The target was the DUF2551 domain-containing protein from Archaeoglobi.

Target sequence: MREVVERLKAYLARDRTGLRRELLLIFLQGGKYSSSEIHDLLKSKGYDVNQKGVSAMIGIIGSRLGIIKSEGGDKRKYYLKKEYVELVREIVEANL

Starting minibinder sequence: SSKMAKAKKLISKFAARVKRQMKKHRKYYKRLYKKKGLKGAFRLAFRRFFRTAAYLLRYKGLSSRKALKLLRRKLRKVIRKFMRKIKKASQ

The predicted pose of the binder on its target:
């Protein structure tokens, strides 16, 4: 838990544009999302990001932060691990 | 009401944090101003902070039409003041 806290703080500390915060905010809505759905949501919110960039961000959140799960076969859906939802919300609030 | 009093306190905290965050990333907002002008930089900054703050109000059960109106007013004031300082320093 402490190690994830520090990694998540560092992740958001580098978030100049708010893109990383917006990604976490999408997950905080509680849904399960494919990478293409996340890409569409971010573009609809005015972020200039391509599909490769979205996939890279999801990969970092999955492999380095360890805060998301995936499910499904052909069309992977991603969502926050239950045990990290409150932590993510607290850190997003602290780094408004 | 008691809910609105709590919302006002939280919104004031959000406004202070936005000011702090924008100062922390001053170089980015200076670049944004040069690229997008005053209106463009303001609009992008406002959208960034408003979405997160509005979500937090909803999560805490403090969202209402009045609370969101106050949030918009407070964030616009803080962000506009900061961006005008960036414009003045860039002349």

Nothing here was measured; every structure and outcome is a computed prediction.

The short version for step 1, R51Y with Y59R in the binder: much worse predicted binding. R51 had hydrogen-bonded to the backbone of target K45, and Y59 to target E86 and R89. The variant could not be placed reliably on the target, so neither edit could be singled out. The starting design remained the incumbent, the best design so far.

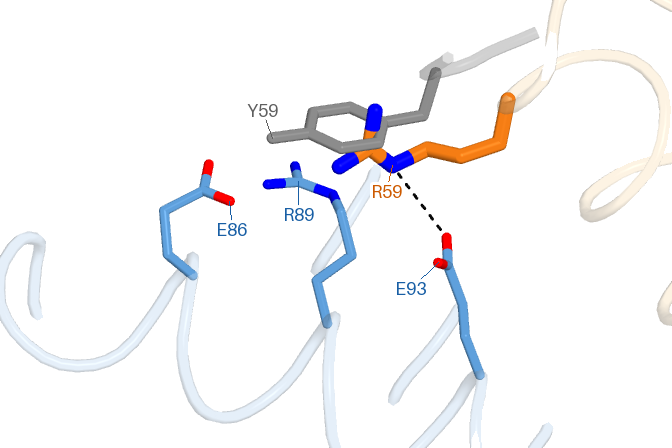
Y59R beside target E86, R89 and E93, with the old side chain gray, the new one orange and target residues blue. Here and below, any dashes link polar atoms that lie close in one sampled model; some don't hold up in repeat predictions, and the text doesn't count them.

In step 2 the binder was modified through R48Y, and its predicted affinity fell sharply. R48 had hydrogen-bonded to the backbone of target D15 and rested on G18, though close to the like charge of target R21. No dependable complex emerged with tyrosine, whose rigid ring may have been too bulky there.

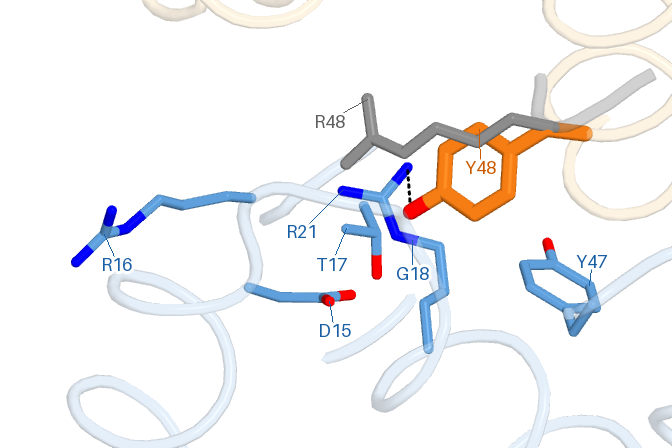
R48Y among target D15, R16, T17, G18, R21 and Y47.

The consequence of H25N with Y28W, in step 3: greatly strengthened binding in the model. On the binder's first helix, H25 had only grazed target A13 and R16, whereas N25 hydrogen-bonded to R16. W28 lay against target R16 and T17 as the tyrosine had, perhaps covering that loop better with its larger ring. Elsewhere, binder R47 gained contacts with target G46 and Y47, while binder Q21 lost its bond to the backbone of target N95. Both edits entered the new incumbent.

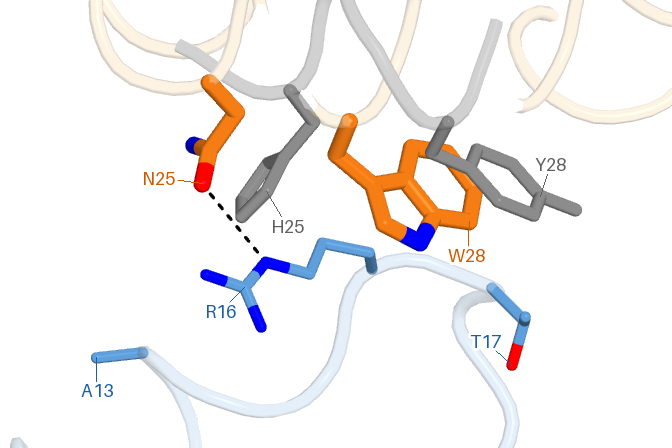
Y28W and H25N beside target A13, R16 and T17.

The short version for step 4, F14N with T52V: far weaker predicted binding. Both original residues, one from each binder helix, had leaned on target L96, and the variant found no convincing placement. Taking an aromatic ring away from that leucine was a plausible cost, but the edits were not separated.

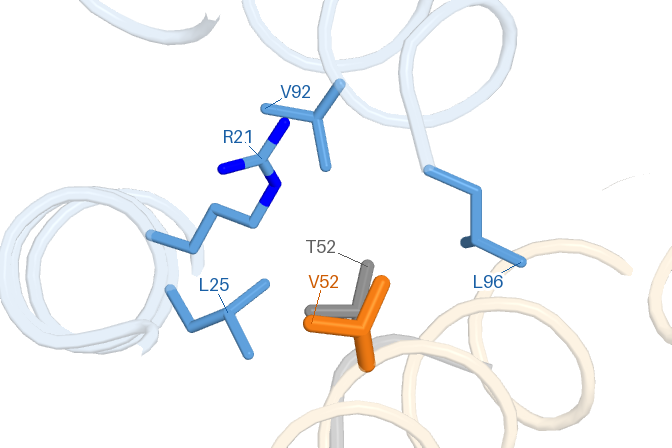
T52V overlaid on the earlier pose, with target R21, L25, V92 and L96.

Step 5 altered the binder through F49Y, and its computed affinity dropped. Either ring sat against target L96, so the contacts did not explain the loss. The added hydroxyl may have been unwelcome beside a nonpolar side chain.

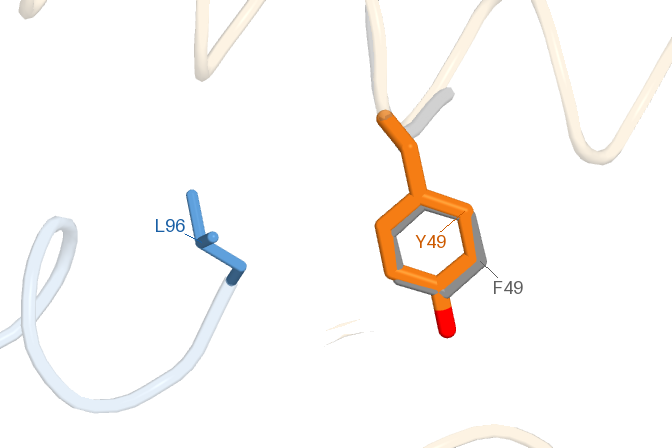
F49Y beside target L96.

The consequence of R17L, in step 6: stronger predicted binding. The arginine had hydrogen-bonded to the backbone of target E93 and touched L96. Leucine kept only the L96 contact, a natural pairing of nonpolar side chains, while binder K13 gained a salt bridge to target E93. Either effect may have outweighed the lost bond, and R17L joined the incumbent.

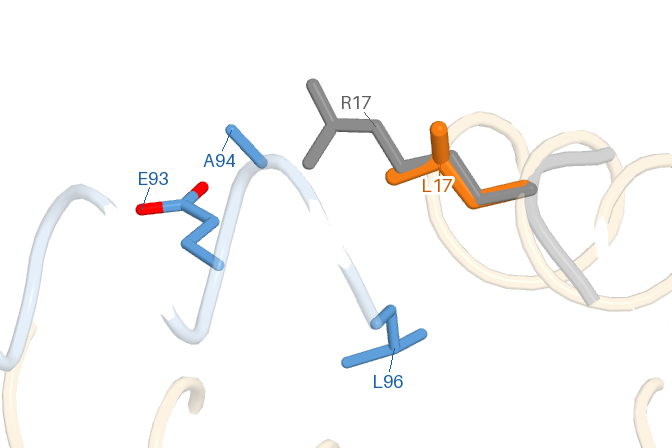
R17L near target E93, A94 and L96.

In short, R51L with K60R in step 7 meant much poorer computed binding. In the incumbent, R51 formed a salt bridge with target E22 and a hydrogen bond to the backbone of K45; leucine merely brushed target E22, L25 and Y47. Because R60 preserved the lysine's salt bridge to target E93, suspicion fell on R51L, though it was not tested alone.

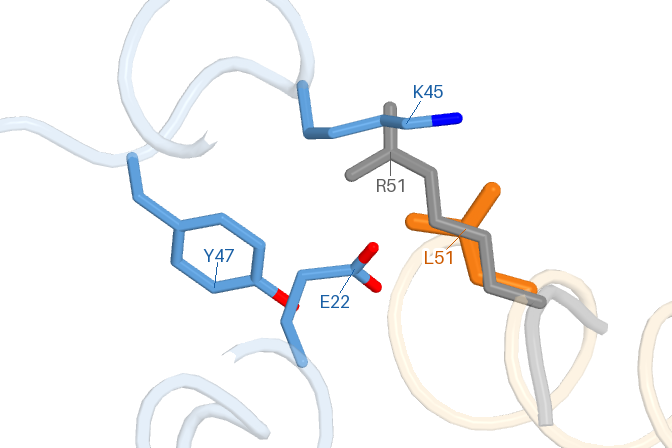
R51L near target E22, K45 and Y47.

It was through R48S that step 8 modified the binder, and its predicted affinity rose. R48 had lain against target T17, G18 and R21 and bonded to the backbone of target L96. Serine instead hydrogen-bonded to target R21, E22 and Y47, with its backbone also bonding to R21. A small, neutral, polar residue apparently suited this spot, avoiding both arginine's charge repulsion and tyrosine's bulk.

The interface shifted more widely too. Binder V18 reached target L96, binder K24 bonded to the backbone of target A13, and binder K35 paired with target D48, while the hydrogen bond from binder N25 to target R16 disappeared. R48S was carried forward.

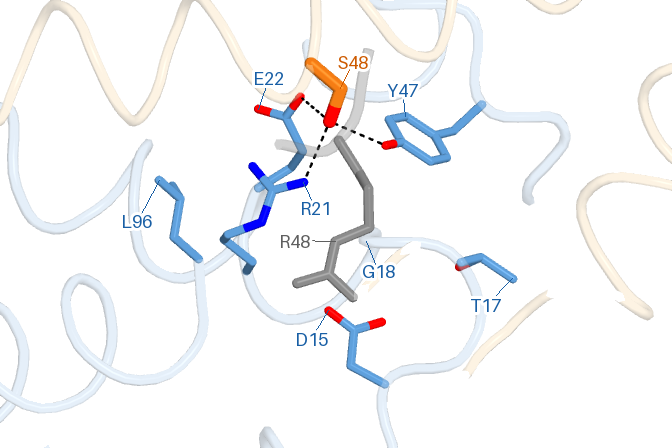
R48S among target D15, T17, G18, R21, E22, Y47 and L96.

The consequence of R51Y alone, in step 9: severely weakened binding in the model. Tyrosine still rested on target K45 but gave up the salt bridge to E22, and binder V18 and Q21 came away from target L96. Pairing with E22 seemed to be worth more than relief from the like charge of K45.

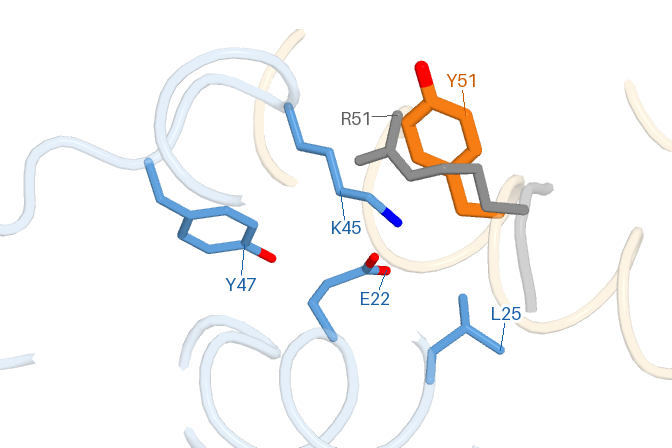
R51Y near target E22, L25, K45 and Y47.

The short version for step 10, Y55R: far worse predicted binding. From the binder's second helix, Y55 had nestled against target L25, L28 and R89 and hydrogen-bonded to R89. The variant had no trustworthy pose, perhaps because a positive charge suited neither the leucines nor the arginine.

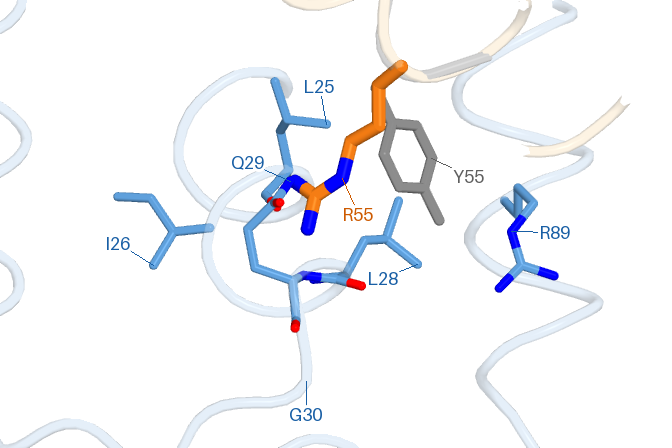
Y55R overlaid on the earlier pose, with target L25, L28, Q29 and R89.

Step 11 changed the binder through F14W and K35L, and its expected affinity fell steeply. F14 had contacted target E93 and L96, and K35 had supplied the salt bridge to target D48, which leucine could not make. Without a reliable complex, this step could not apportion the loss.

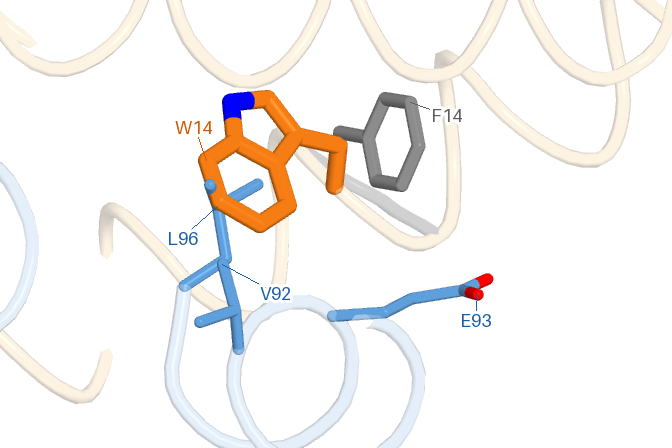
F14W overlaid on the earlier pose, with target V92, E93 and L96.

The consequence of W28Y with R51N, in step 12: much weaker predicted binding. W28 had covered target T17, and R51 had paired with target E22. The new contacts could not be established, but a short, neutral asparagine would be expected to forfeit that charge pairing.

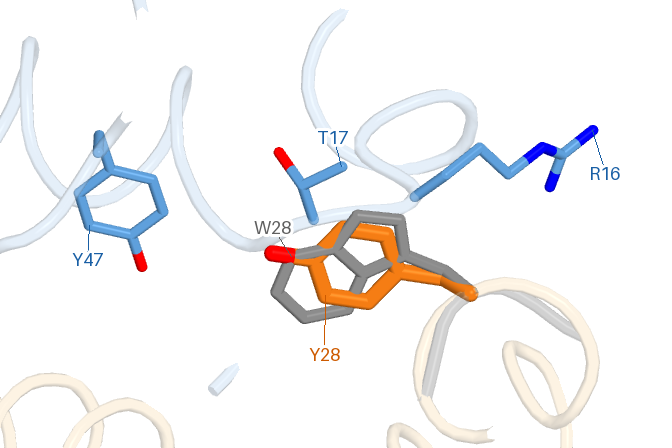
W28Y overlaid on the earlier pose, with target R16, T17 and Y47.

In brief, Y55I in step 13 meant much worse expected binding. The model gave no credible arrangement of the two chains. Isoleucine was nonpolar enough for target L25 and L28, which suggested that the site also depended on tyrosine's reach, its flat ring or its hydrogen bond to target R89.

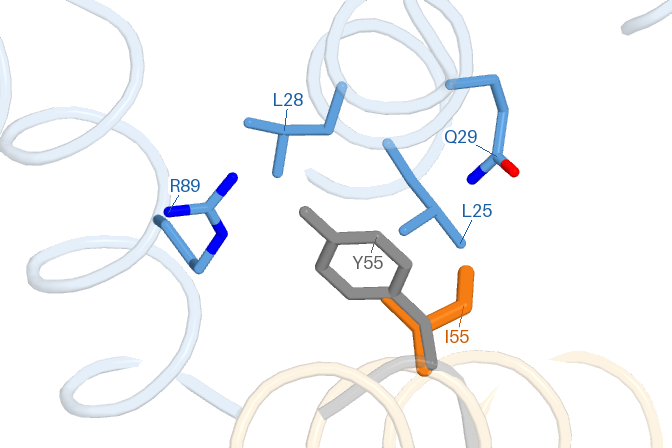
Y55I overlaid on the earlier pose, with target L25, L28, Q29 and R89.

In step 14 the binder was modified through W28Y alone, and its computed affinity plunged. Where tryptophan had rested on target T17, tyrosine left the binder's placement uncertain. This showed that the incumbent relied on W28, without settling what H25N had added. The contacts did not explain so large a loss, since tyrosine had reached the same loop in the starting design.

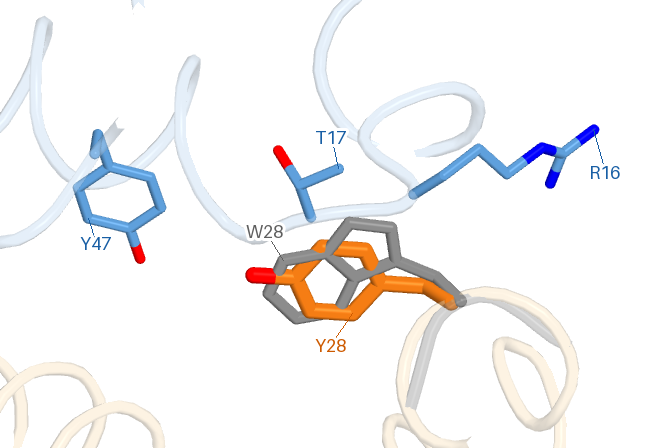
W28Y beside target R16, T17 and Y47, laid onto the earlier pose.

The consequence of F14W alone, in step 15: roughly preserved binding in the model. Tryptophan kept the contacts with target E93 and L96 and added a hydrogen bond to E93, but binder K13 lost its salt bridge and binder V18 its contact with L96. The incumbent kept F14. This tolerance pointed to K35L, alone or in combination with F14W, as the trouble in step 11.

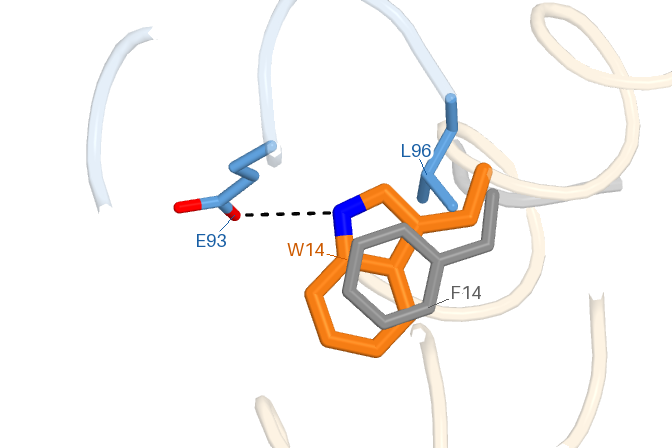
F14W beside target E93 and L96.

The short version for step 16, F49L: far weaker predicted binding. Phenylalanine had pressed against target R21 and L96, whereas leucine scarcely reached L96. Binder K35 and L44 also lost their hold on the target loop from G46 to D48. Together with F49Y, this suggested a need for a full aromatic ring without a polar tip.

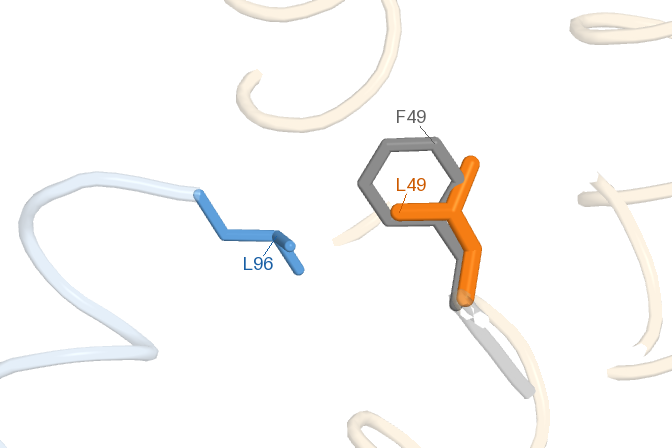
F49L beside target L96, with the old binder laid onto the new pose.

Step 17 altered the binder through Y59Q and K60T, and its predicted affinity dropped heavily. Y59 had lain along target R89 and hydrogen-bonded to it, while K60 had formed a salt bridge with target E93. No firm pose remained, and the loss of the ring, the charge or both could have been responsible.

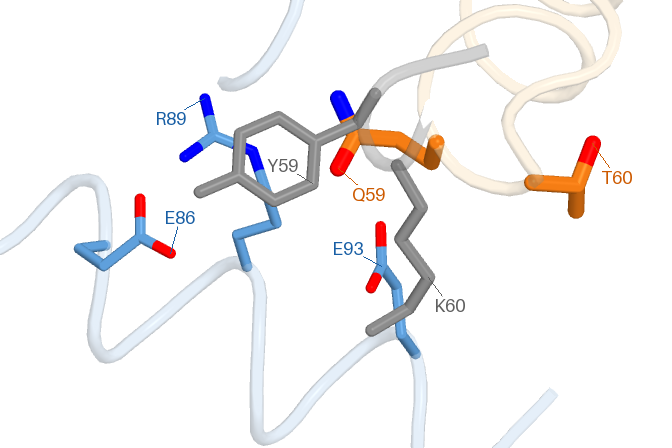
Y59Q and K60T near target E86, R89 and E93.

The consequence of Q21N with F49Y, in step 18: greatly weakened predicted binding. Binder Q21 and F49 had both touched target L96, and the variant could not be positioned with confidence. F49Y had already hurt an earlier incumbent; shortening Q21 may have added to that, but was never tried separately.

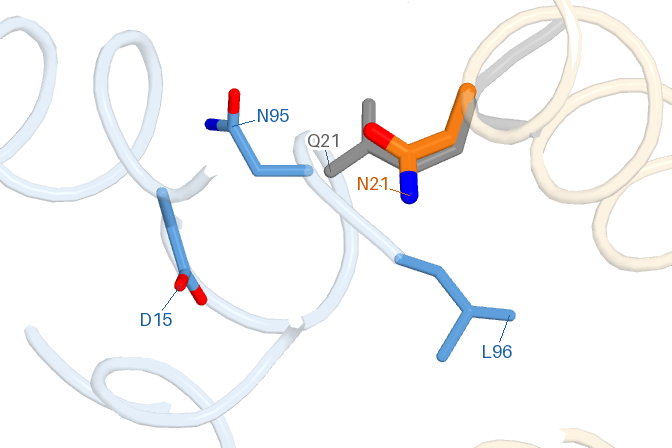
Q21N overlaid on the earlier pose, with target D15, N95 and L96.

The best design overall was the incumbent from step 8, carrying R17L, H25N, Y28W and R48S. It had a confidently modelled interface and was predicted to bind far better than the start.

Final sequence: SSKMAKAKKLISKFAALVKRQMKKNRKWYKRLYKKKGLKGAFRLAFRSFFRTAAYLLRYKGLSSRKALKLLRRKLRKVIRKFMRKIKKASQ

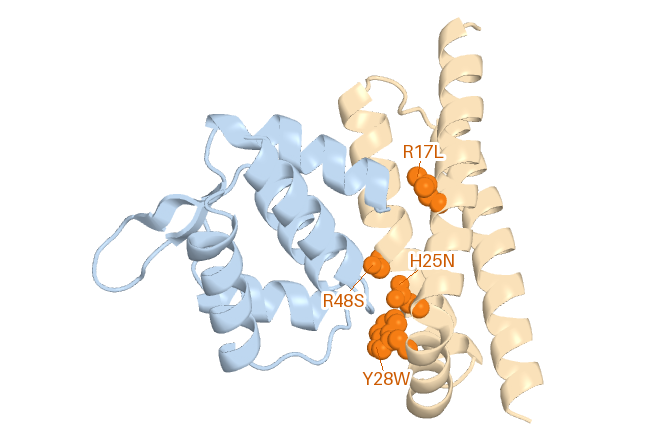
The whole final complex, with the target pale blue, the binder pale orange and side chains that differ from the start as orange spheres.

The predictions favored a binder that surrounded target L96 with largely nonpolar contacts, supplied by F14, L17, V18, Q21, F49 and T52. Leucine beat arginine at 17, position 14 accepted phenylalanine or tryptophan, and 49 preferred phenylalanine to both tyrosine and leucine. They also favored tryptophan at 28 against target T17, tyrosine at 55 across target L25, L28 and R89, and a small hydrogen-bonding residue at 48 among target R21, E22 and Y47.

Positive charge was favored where it met a target acid, most clearly with binder R51 at E22. The case for binder K35 at target D48, binder K60 at target E93 and binder Y59 at target R89 rested on contacts and paired edits, and was less certain. The choices to avoid, by these predictions, were a bulky or positive residue at 48, a neutral one at 51, and smaller or nonaromatic replacements for the rings at 28, 49 and 55.